# Designing a minibinder for dTTP/UTP pyrophosphatase

The target is dTTP/UTP pyrophosphatase from Planctomycetia.

Target sequence: MYPSLILASGSPRRRELLTVAGINFQVRLPHADAETPPQAGESPRETVLRLAREKAANVALRTDEGIILAADTLAQCDGLPLGKPRDRAHAREILQTLRGREHTVVTAICLWRRPDDFVAVDAAESHLRMRMLRDEEIESYLDTGLWEGKAGAFGLQDRIDWIEVVNGSQSNVVGLPLELLAILLMNFHE

Starting binder: LAEEILREAREAMKAIVHDPSLSREEYQEEVKRLLSAVYDEMVERGVLDSLKEFFRIVQDLAKLR

Co-folded model of the target and the binder:
């Protein structure tokens, strides 16, 4: 049986993934200032590794005992991060950039055990291909409003037939690579 | 096919566990590499039914320690 975790995330998707994996957890959110701003020259992988660790560290400061799990996710195309759309026009531009192309989703996990402060940080990448979308498909999706607040202007579960996971796990794309979590937890079992 | 992958994984895990030349950090990295390879092969061959099954496989391999 895997140990119970302290999830340092408010993500409903990450909570659902842990539930599906059969892992017991409680939620303890990092403070709003836990994350440092973007660093010059930092790759998307380096960014998510840093932010996942920073969120775990923030919760660890307020945790006497337990295993903290934090995560951070970015999507990228051609090495450039895919941000959240500012508005509908920006969301359209993002989807037009992605259609017919590959992009990556990288998610970092940080596990932090209190009180001995044993830490494991690693990331998983998934490679995705979006099919060539017609303009009317993009506009129809934008009309739903489901794009709002989503990095890459798109949720994987919104249009399952748009995306193929070419390499890597689907749980990573959703926001928590469960295969990586299982592997990292092996070293926390004691 | 899945059974062959798991048999090979158990043998590889035993080899890692019983290798006295590995530092603690080298041991942990070798285990991570092995488990990642098992996951990748089972997904590639279409023999992994669920991620819950992968968690069980990892637990079973961990018992060899």
């Amino acid at each position: 049986m895997y140990p119970s975790l302290i999830l340092a995330s408010g993500s409903p998707r990450r909570r659902e993934l842990l539930t599906v994996a059969g892992i017991n957890f409680q939620v303890r959110l990092p403070h709003a200032d836990a994350e440092t701003p973007p660093q010059a020259g930092e790759s998307p992988r380096e960014t998510v590794l840093r932010l996942a660790r920073e969120k775990a560290a923030n919760v660890a400061l307020r945790t006497d005992e337990g295993i903290i799990l934090a995560a951070d996710t970015l999507a990228q195309c051609d090495g450039l991060p895919l941000g959240k759309p500012r508005d509908r026009a920006h969301a359209r531009e993002i989807l037009q950039t992605l259609r017919g192309r590959e992009h990556t989703v990288v998610t970092a996990i940080c596990l932090w055990r209190r009180p001995d402060d044993f830490v494991a940080v690693d990331a998983a990448e998934s490679h995705l291909r979006m099919r060539m979308l017609r303009d009317e498909e993009i506009e129809s999706y934008l009309d739903t409003g489901l794009w709002e607040g989503k990095a890459g202007a798109f949720g994987l579960q919104d249009r399952i037939d748009w995306i193929e996971v070419v390499n890597g796990s689907q749980s990573n794309v959703v926001g928590l690579p469960l295969e990586l979590l299982a592997i990292l937890l092996m070293n926390f079992h004691e | 096919l899945a059974e062959e992958i798991l048999r090979e994984a158990r043998e590889a895990m035993k080899a890692i566990v019983h290798d006295p030349s590995l530092s603690r950090e080298e041991y942990q990295e070798e285990v991570k590499r092995l488990l990642s390879a098992v996951y990748d092969e089972m997904v590639e061959r279409g023999v992994l039914d669920s991620l819950k099954e992968f968690f069980r496989i990892v637990q079973d391999l961990a018992k060899l320690r």

All structures here are computed models of target and binder, so every binding outcome is a prediction rather than a measurement.

1. V31W is expected to reduce affinity. In the starting design, our first parent, V31 on binder helix 2 lies against target M186. Tryptophan is also hydrophobic but far bulkier, and may not fit there. The mutant has no reliable modeled pose, so crowding is only a guess.

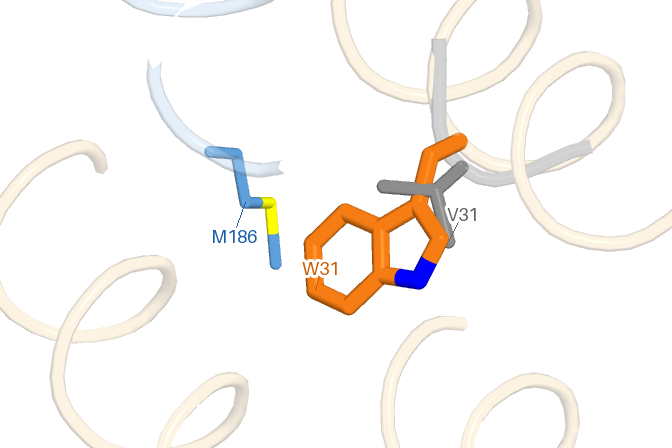
V31W overlaid on the parent's pose near target M186, with the old side chain gray, the new one orange and the target blue. In every panel, a dashed line is a polar contact in that particular model; the discussion ignores those that don't recur across predictions.

2. Y39Q is predicted to bind more weakly. The parent's tyrosine, also on helix 2, rests on target S169 and E179. Glutamine keeps a polar tip but gives up the broad ring, which may be what matters. The mutant cannot be placed with confidence.

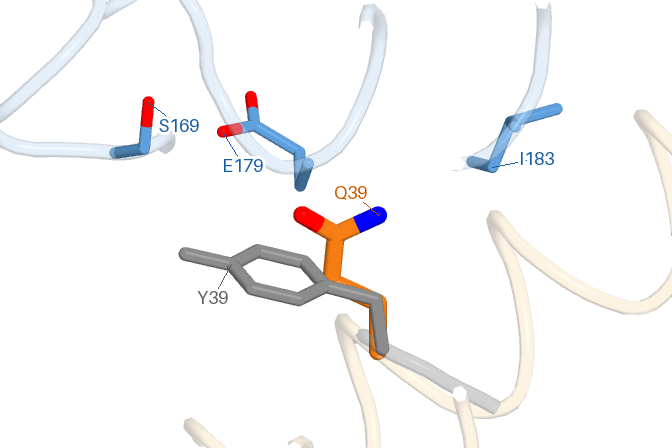
Y39Q superimposed on the parent's pose, with target S169, E179 and I183.

3. With A62L, computed binding goes down. A62, on binder helix 3, touches target M186. A close approach there might leave no room for leucine, though the mutant's position is too uncertain to show a clash.

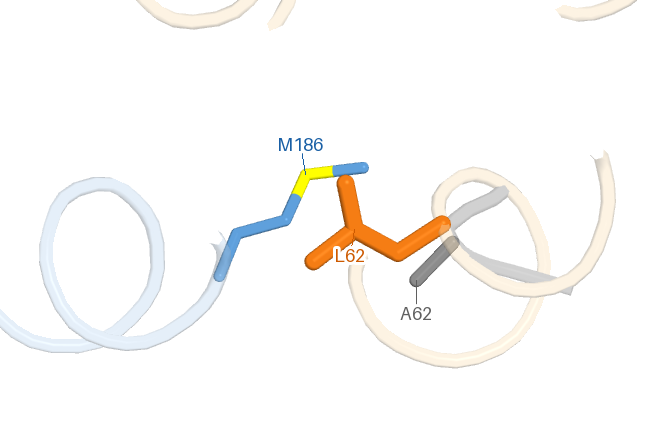
A62L overlaid on the parent's pose beside target M186.

4. R65L is predicted to be deleterious. The binder's terminal arginine contacts target M186 and hydrogen-bonds to its backbone. A leucine side chain cannot make such a bond, a plausible cost, but again no dependable pose emerges.

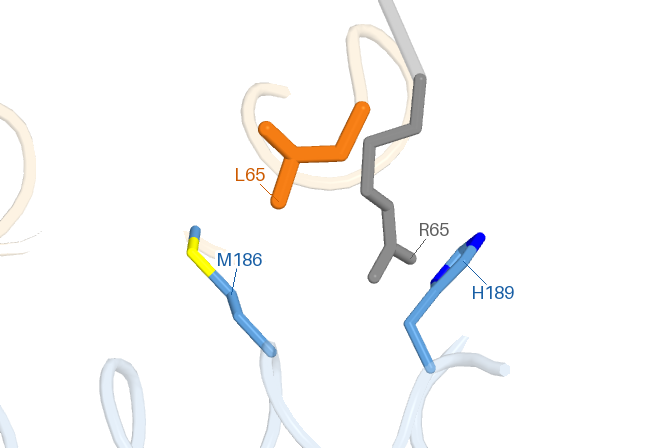
R65L with target M186 and H189.

5. Q28F leaves predicted binding about unchanged. Q28, on helix 2, sits against target N187, a polar neighbor with little obvious use for an aromatic ring. The phenylalanine's contacts are unresolved because the pose is uncertain. The starting design remains the parent.

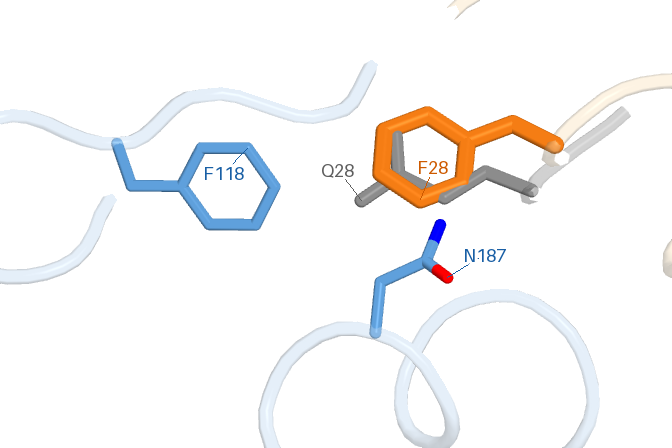
Q28F with target F118 and N187.

6. L51Y is expected to enhance affinity. On helix 3, leucine touches only target L178. Tyrosine keeps that contact, reaches target A21 and S171, and hydrogen-bonds to S171. A ring with a hydroxyl seems well suited to this mix of nonpolar and polar neighbors. This mutant becomes the parent.

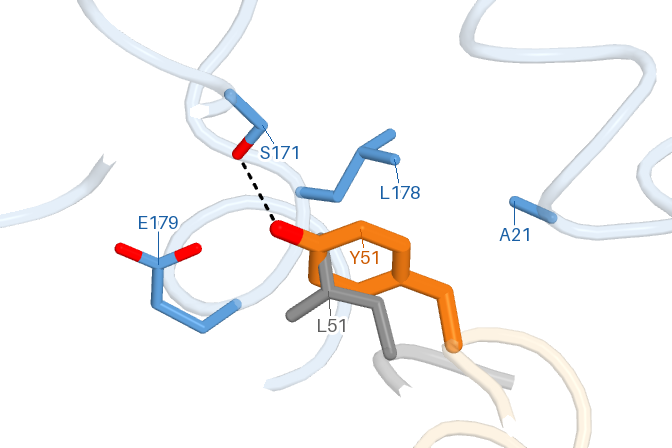
L51Y with target A21, S171, L178 and E179.

7. K52P is predicted to bind much more tightly. Lysine, on helix 3, touches target A21, whereas proline nestles against V20, A21 and G22, and the whole binder shifts. Binder R24 gains a hydrogen bond to target N187 and a salt bridge to E190, and binder Q28 meets target I183. Three binder–target pairings are lost: V31–M186, L35–I183 and the K32–D122 salt bridge. Proline's compact ring and restricted backbone may favor this new arrangement. L51Y+K52P is now the parent.

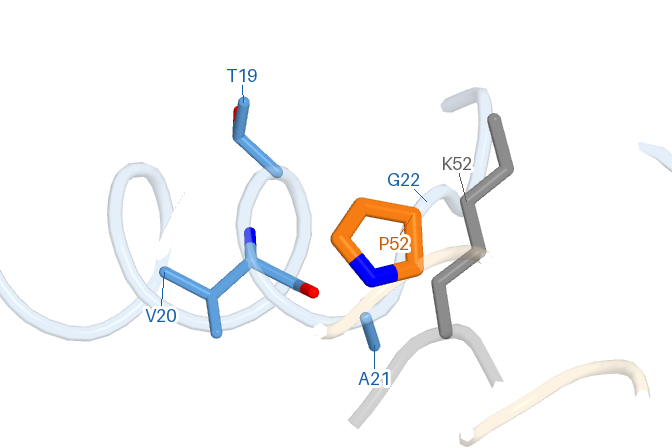
K52P with target T19, V20, A21 and G22.

8. Computed binding falls sharply with P52M. Methionine only grazes target V20, A21 and G22. The binder shifts, recovering the earlier V31, K32 and L35 contacts and losing those just gained by R24 and Q28. Hydrophobicity alone apparently cannot replace proline's shape.

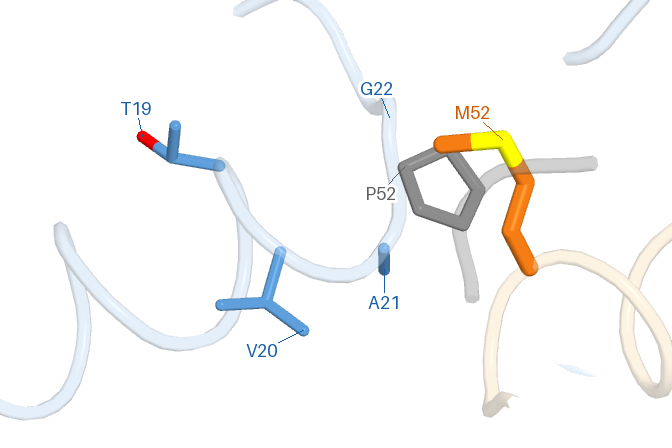
P52M with target T19, V20, A21 and G22.

9. R24E is predicted to be neutral. Reversing this charge on helix 2 removes the hydrogen bond to target N187 and the salt bridge to E190, and glutamate finds no lasting partner. Those bonds therefore seem to contribute little, as is common where water competes for polar groups. The parent keeps R24.

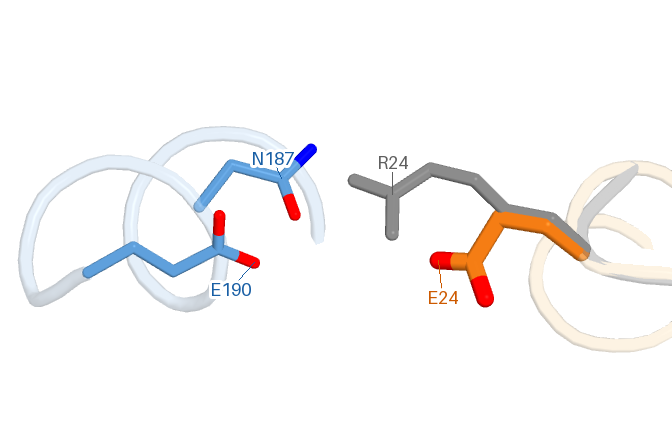
R24E with target N187 and E190.

10. P52S is expected to reduce affinity greatly. Serine hydrogen-bonds to the backbone of target V20 and A21, but proline's packing is gone and the binder returns to the older contacts seen with methionine. The new bonds evidently do not make up for the ring.

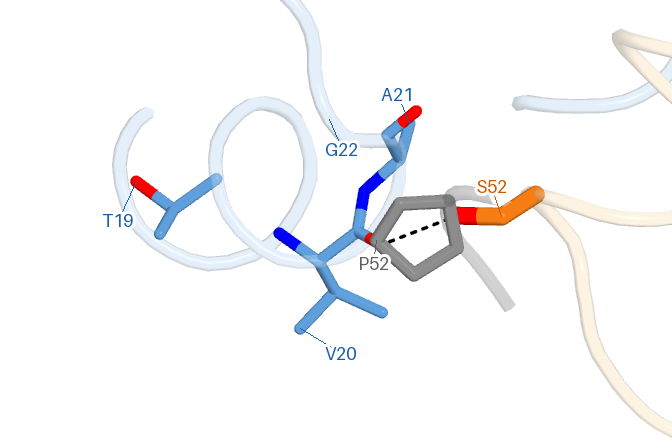
P52S with target T19, V20, A21 and G22.

11. For P52A, predicted binding is strongly reduced. Alanine hardly reaches target V20 and A21, and the same reversion follows. Long, small, polar and nonpolar side chains have all fallen short here, which points to proline's particular geometry.

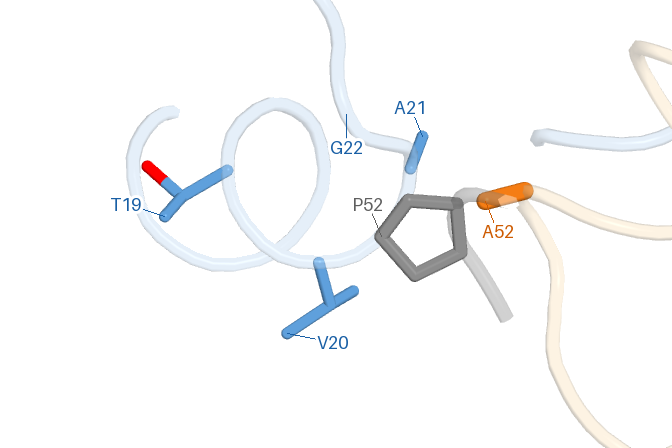
P52A with target T19, V20, A21 and G22.

12. L48P is predicted to be highly deleterious. L48, on helix 3, lies against target V20. Proline makes no stable target contact, and the binder again slips back to its older contacts. Losing the leucine's packing may be enough to explain this, though proline could also distort the helix.

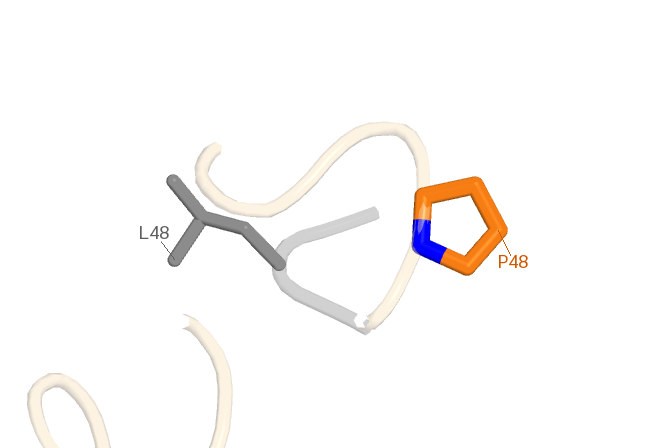
L48P, with the parent overlaid on the mutant's pose and no target residue near enough to draw.

13. Y39M is predicted to bind far more weakly. In the current parent, Y39 spans target L17, V20, Q170, S171 and L178, while methionine retains only S171 and L178. Binder D40 also loses its packing and hydrogen bond with target Q170, and binder F55 loses target L181. As with glutamine, a flexible chain seems a poor substitute for the broad ring.

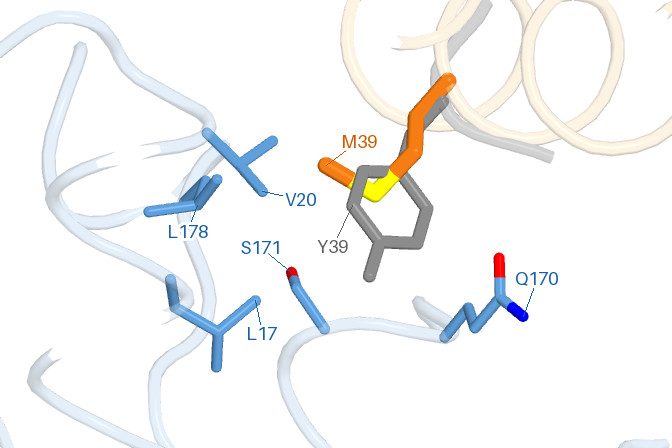
Y39M with target L17, V20, Q170, S171 and L178.

14. With Q28K, computed binding holds about steady. Lysine lies against target I183 as glutamine does, probably using the nonpolar stretch both side chains share. Binder R24 loses its hydrogen bond to target N187, another sign that this bond is dispensable. The parent keeps Q28.

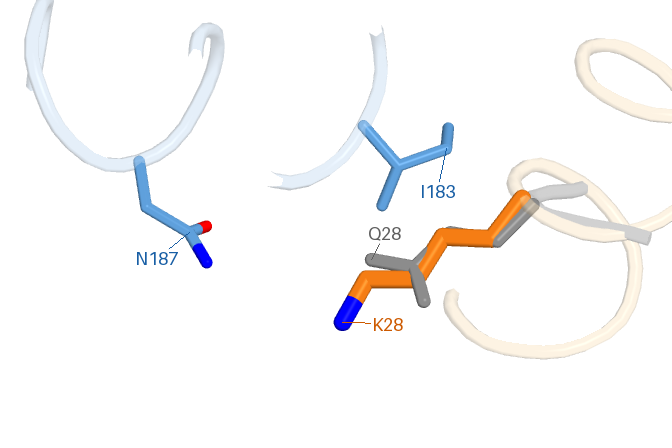
Q28K with target I183 and N187.

15. L48E is expected to reduce affinity markedly. Glutamate fails to hold the leucine's contact with target V20, and the hydrogen bond from binder D40 to target Q170 disappears. A charged group is a poor partner for valine. Since glutamate is generally comfortable in helices, the two substitutions at 48 together suggest that the nonpolar contact itself matters.

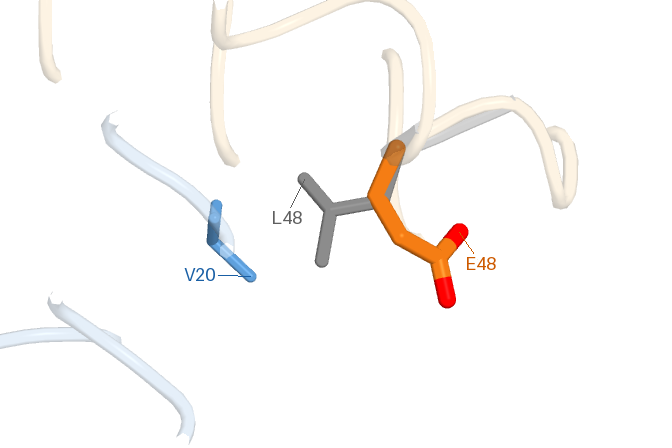
L48E beside target V20.

16. Predicted binding is essentially unchanged by F55Y. On helix 3, F55 sits among hydrophobic target residues A21, L178, L181, A182 and L185. Tyrosine gives up L181 and L185 but hydrogen-bonds to the backbone of L178 and A182. The gains and losses may cancel, and the parent keeps F55.

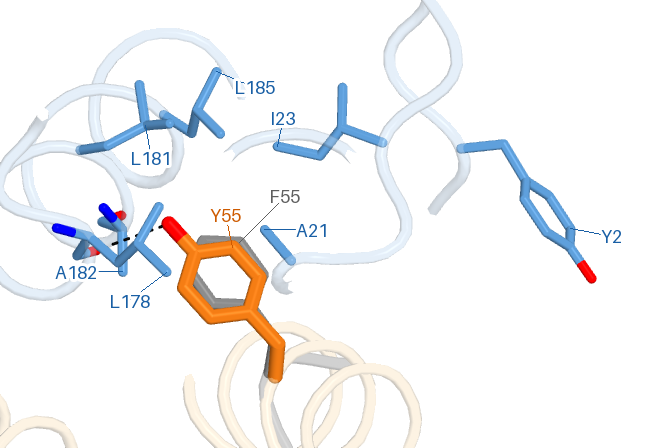
F55Y with target Y2, A21, I23, L178, L181, A182 and L185.

17. R56Y is predicted to bind more weakly. Arginine, on helix 3, only brushes target Y2, and tyrosine forms no persistent contact. The salt bridge between binder R24 and target E190 is lost, but R24E loses it without apparent cost, so the contacts leave this result unexplained.

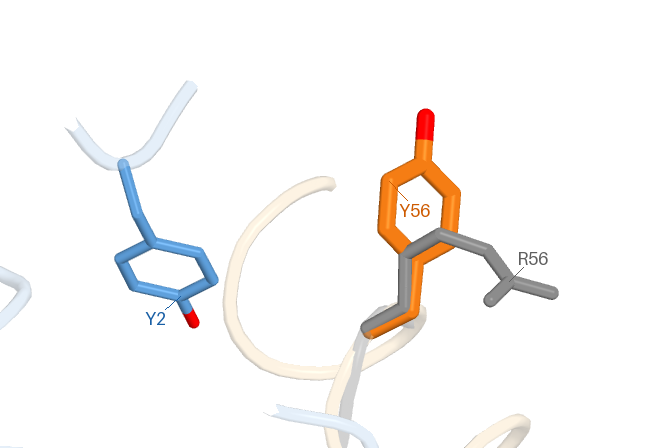
R56Y beside target Y2.

18. V58I sends computed binding steeply down. Both side chains make only glancing contact with target M186, while binder F55, a turn away on helix 3, loses target L181. The extra carbon might disturb nearby packing, but F55Y also loses L181 and is neutral, so the contacts do not account for so large a drop.

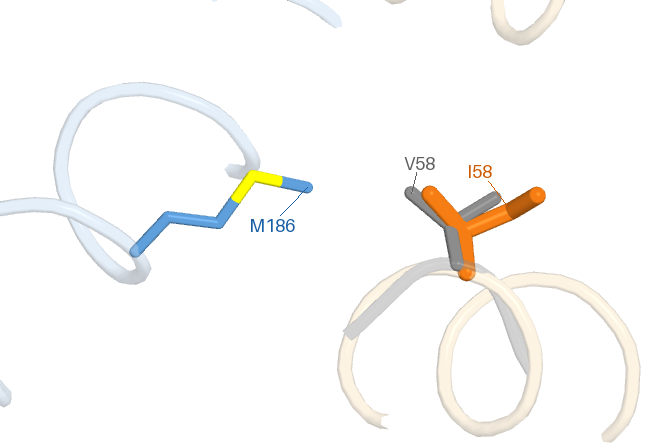
V58I beside target M186.

The best design overall is L51Y+K52P. It has a confidently modeled interface and is predicted to bind much more tightly than the starting design.

Final binder: LAEEILREAREAMKAIVHDPSLSREEYQEEVKRLLSAVYDEMVERGVLDSYPEFFRIVQDLAKLR

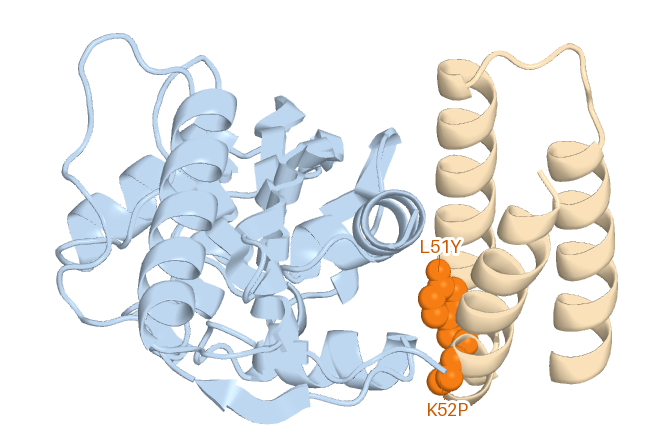
The final complex, with the target pale blue, the binder pale orange and the side chains that differ from the start as orange spheres.

The predictions favor a binder that covers the largely nonpolar target surface around V20, A21 and L178. Binder position 52 wants proline against target V20, A21 and G22. Position 39 favors tyrosine's broad ring, and 48 favors leucine against target V20. Tyrosine is preferred to leucine at 51, although in the final pose it packs against target V20 and L178 without its earlier hydrogen bond. At 55, either phenylalanine or tyrosine suits the hydrophobic patch around target A182. Binder D40's hydrogen bond to target Q170 may help, but it is never tested alone.

Binder positions 24 and 28 appear tolerant, and added hydrogen bonds bring no predicted gain at 52 or 55. The models argue against replacing P52, trading Y39 for a flexible chain, or putting proline or glutamate at 48. They also favor keeping R56 and V58, for unclear reasons. Bulkier side chains at 31 and 62 and leucine at 65, all near target M186 in the starting design, are disfavored too, though that evidence comes only from uncertain poses before the binder shifts.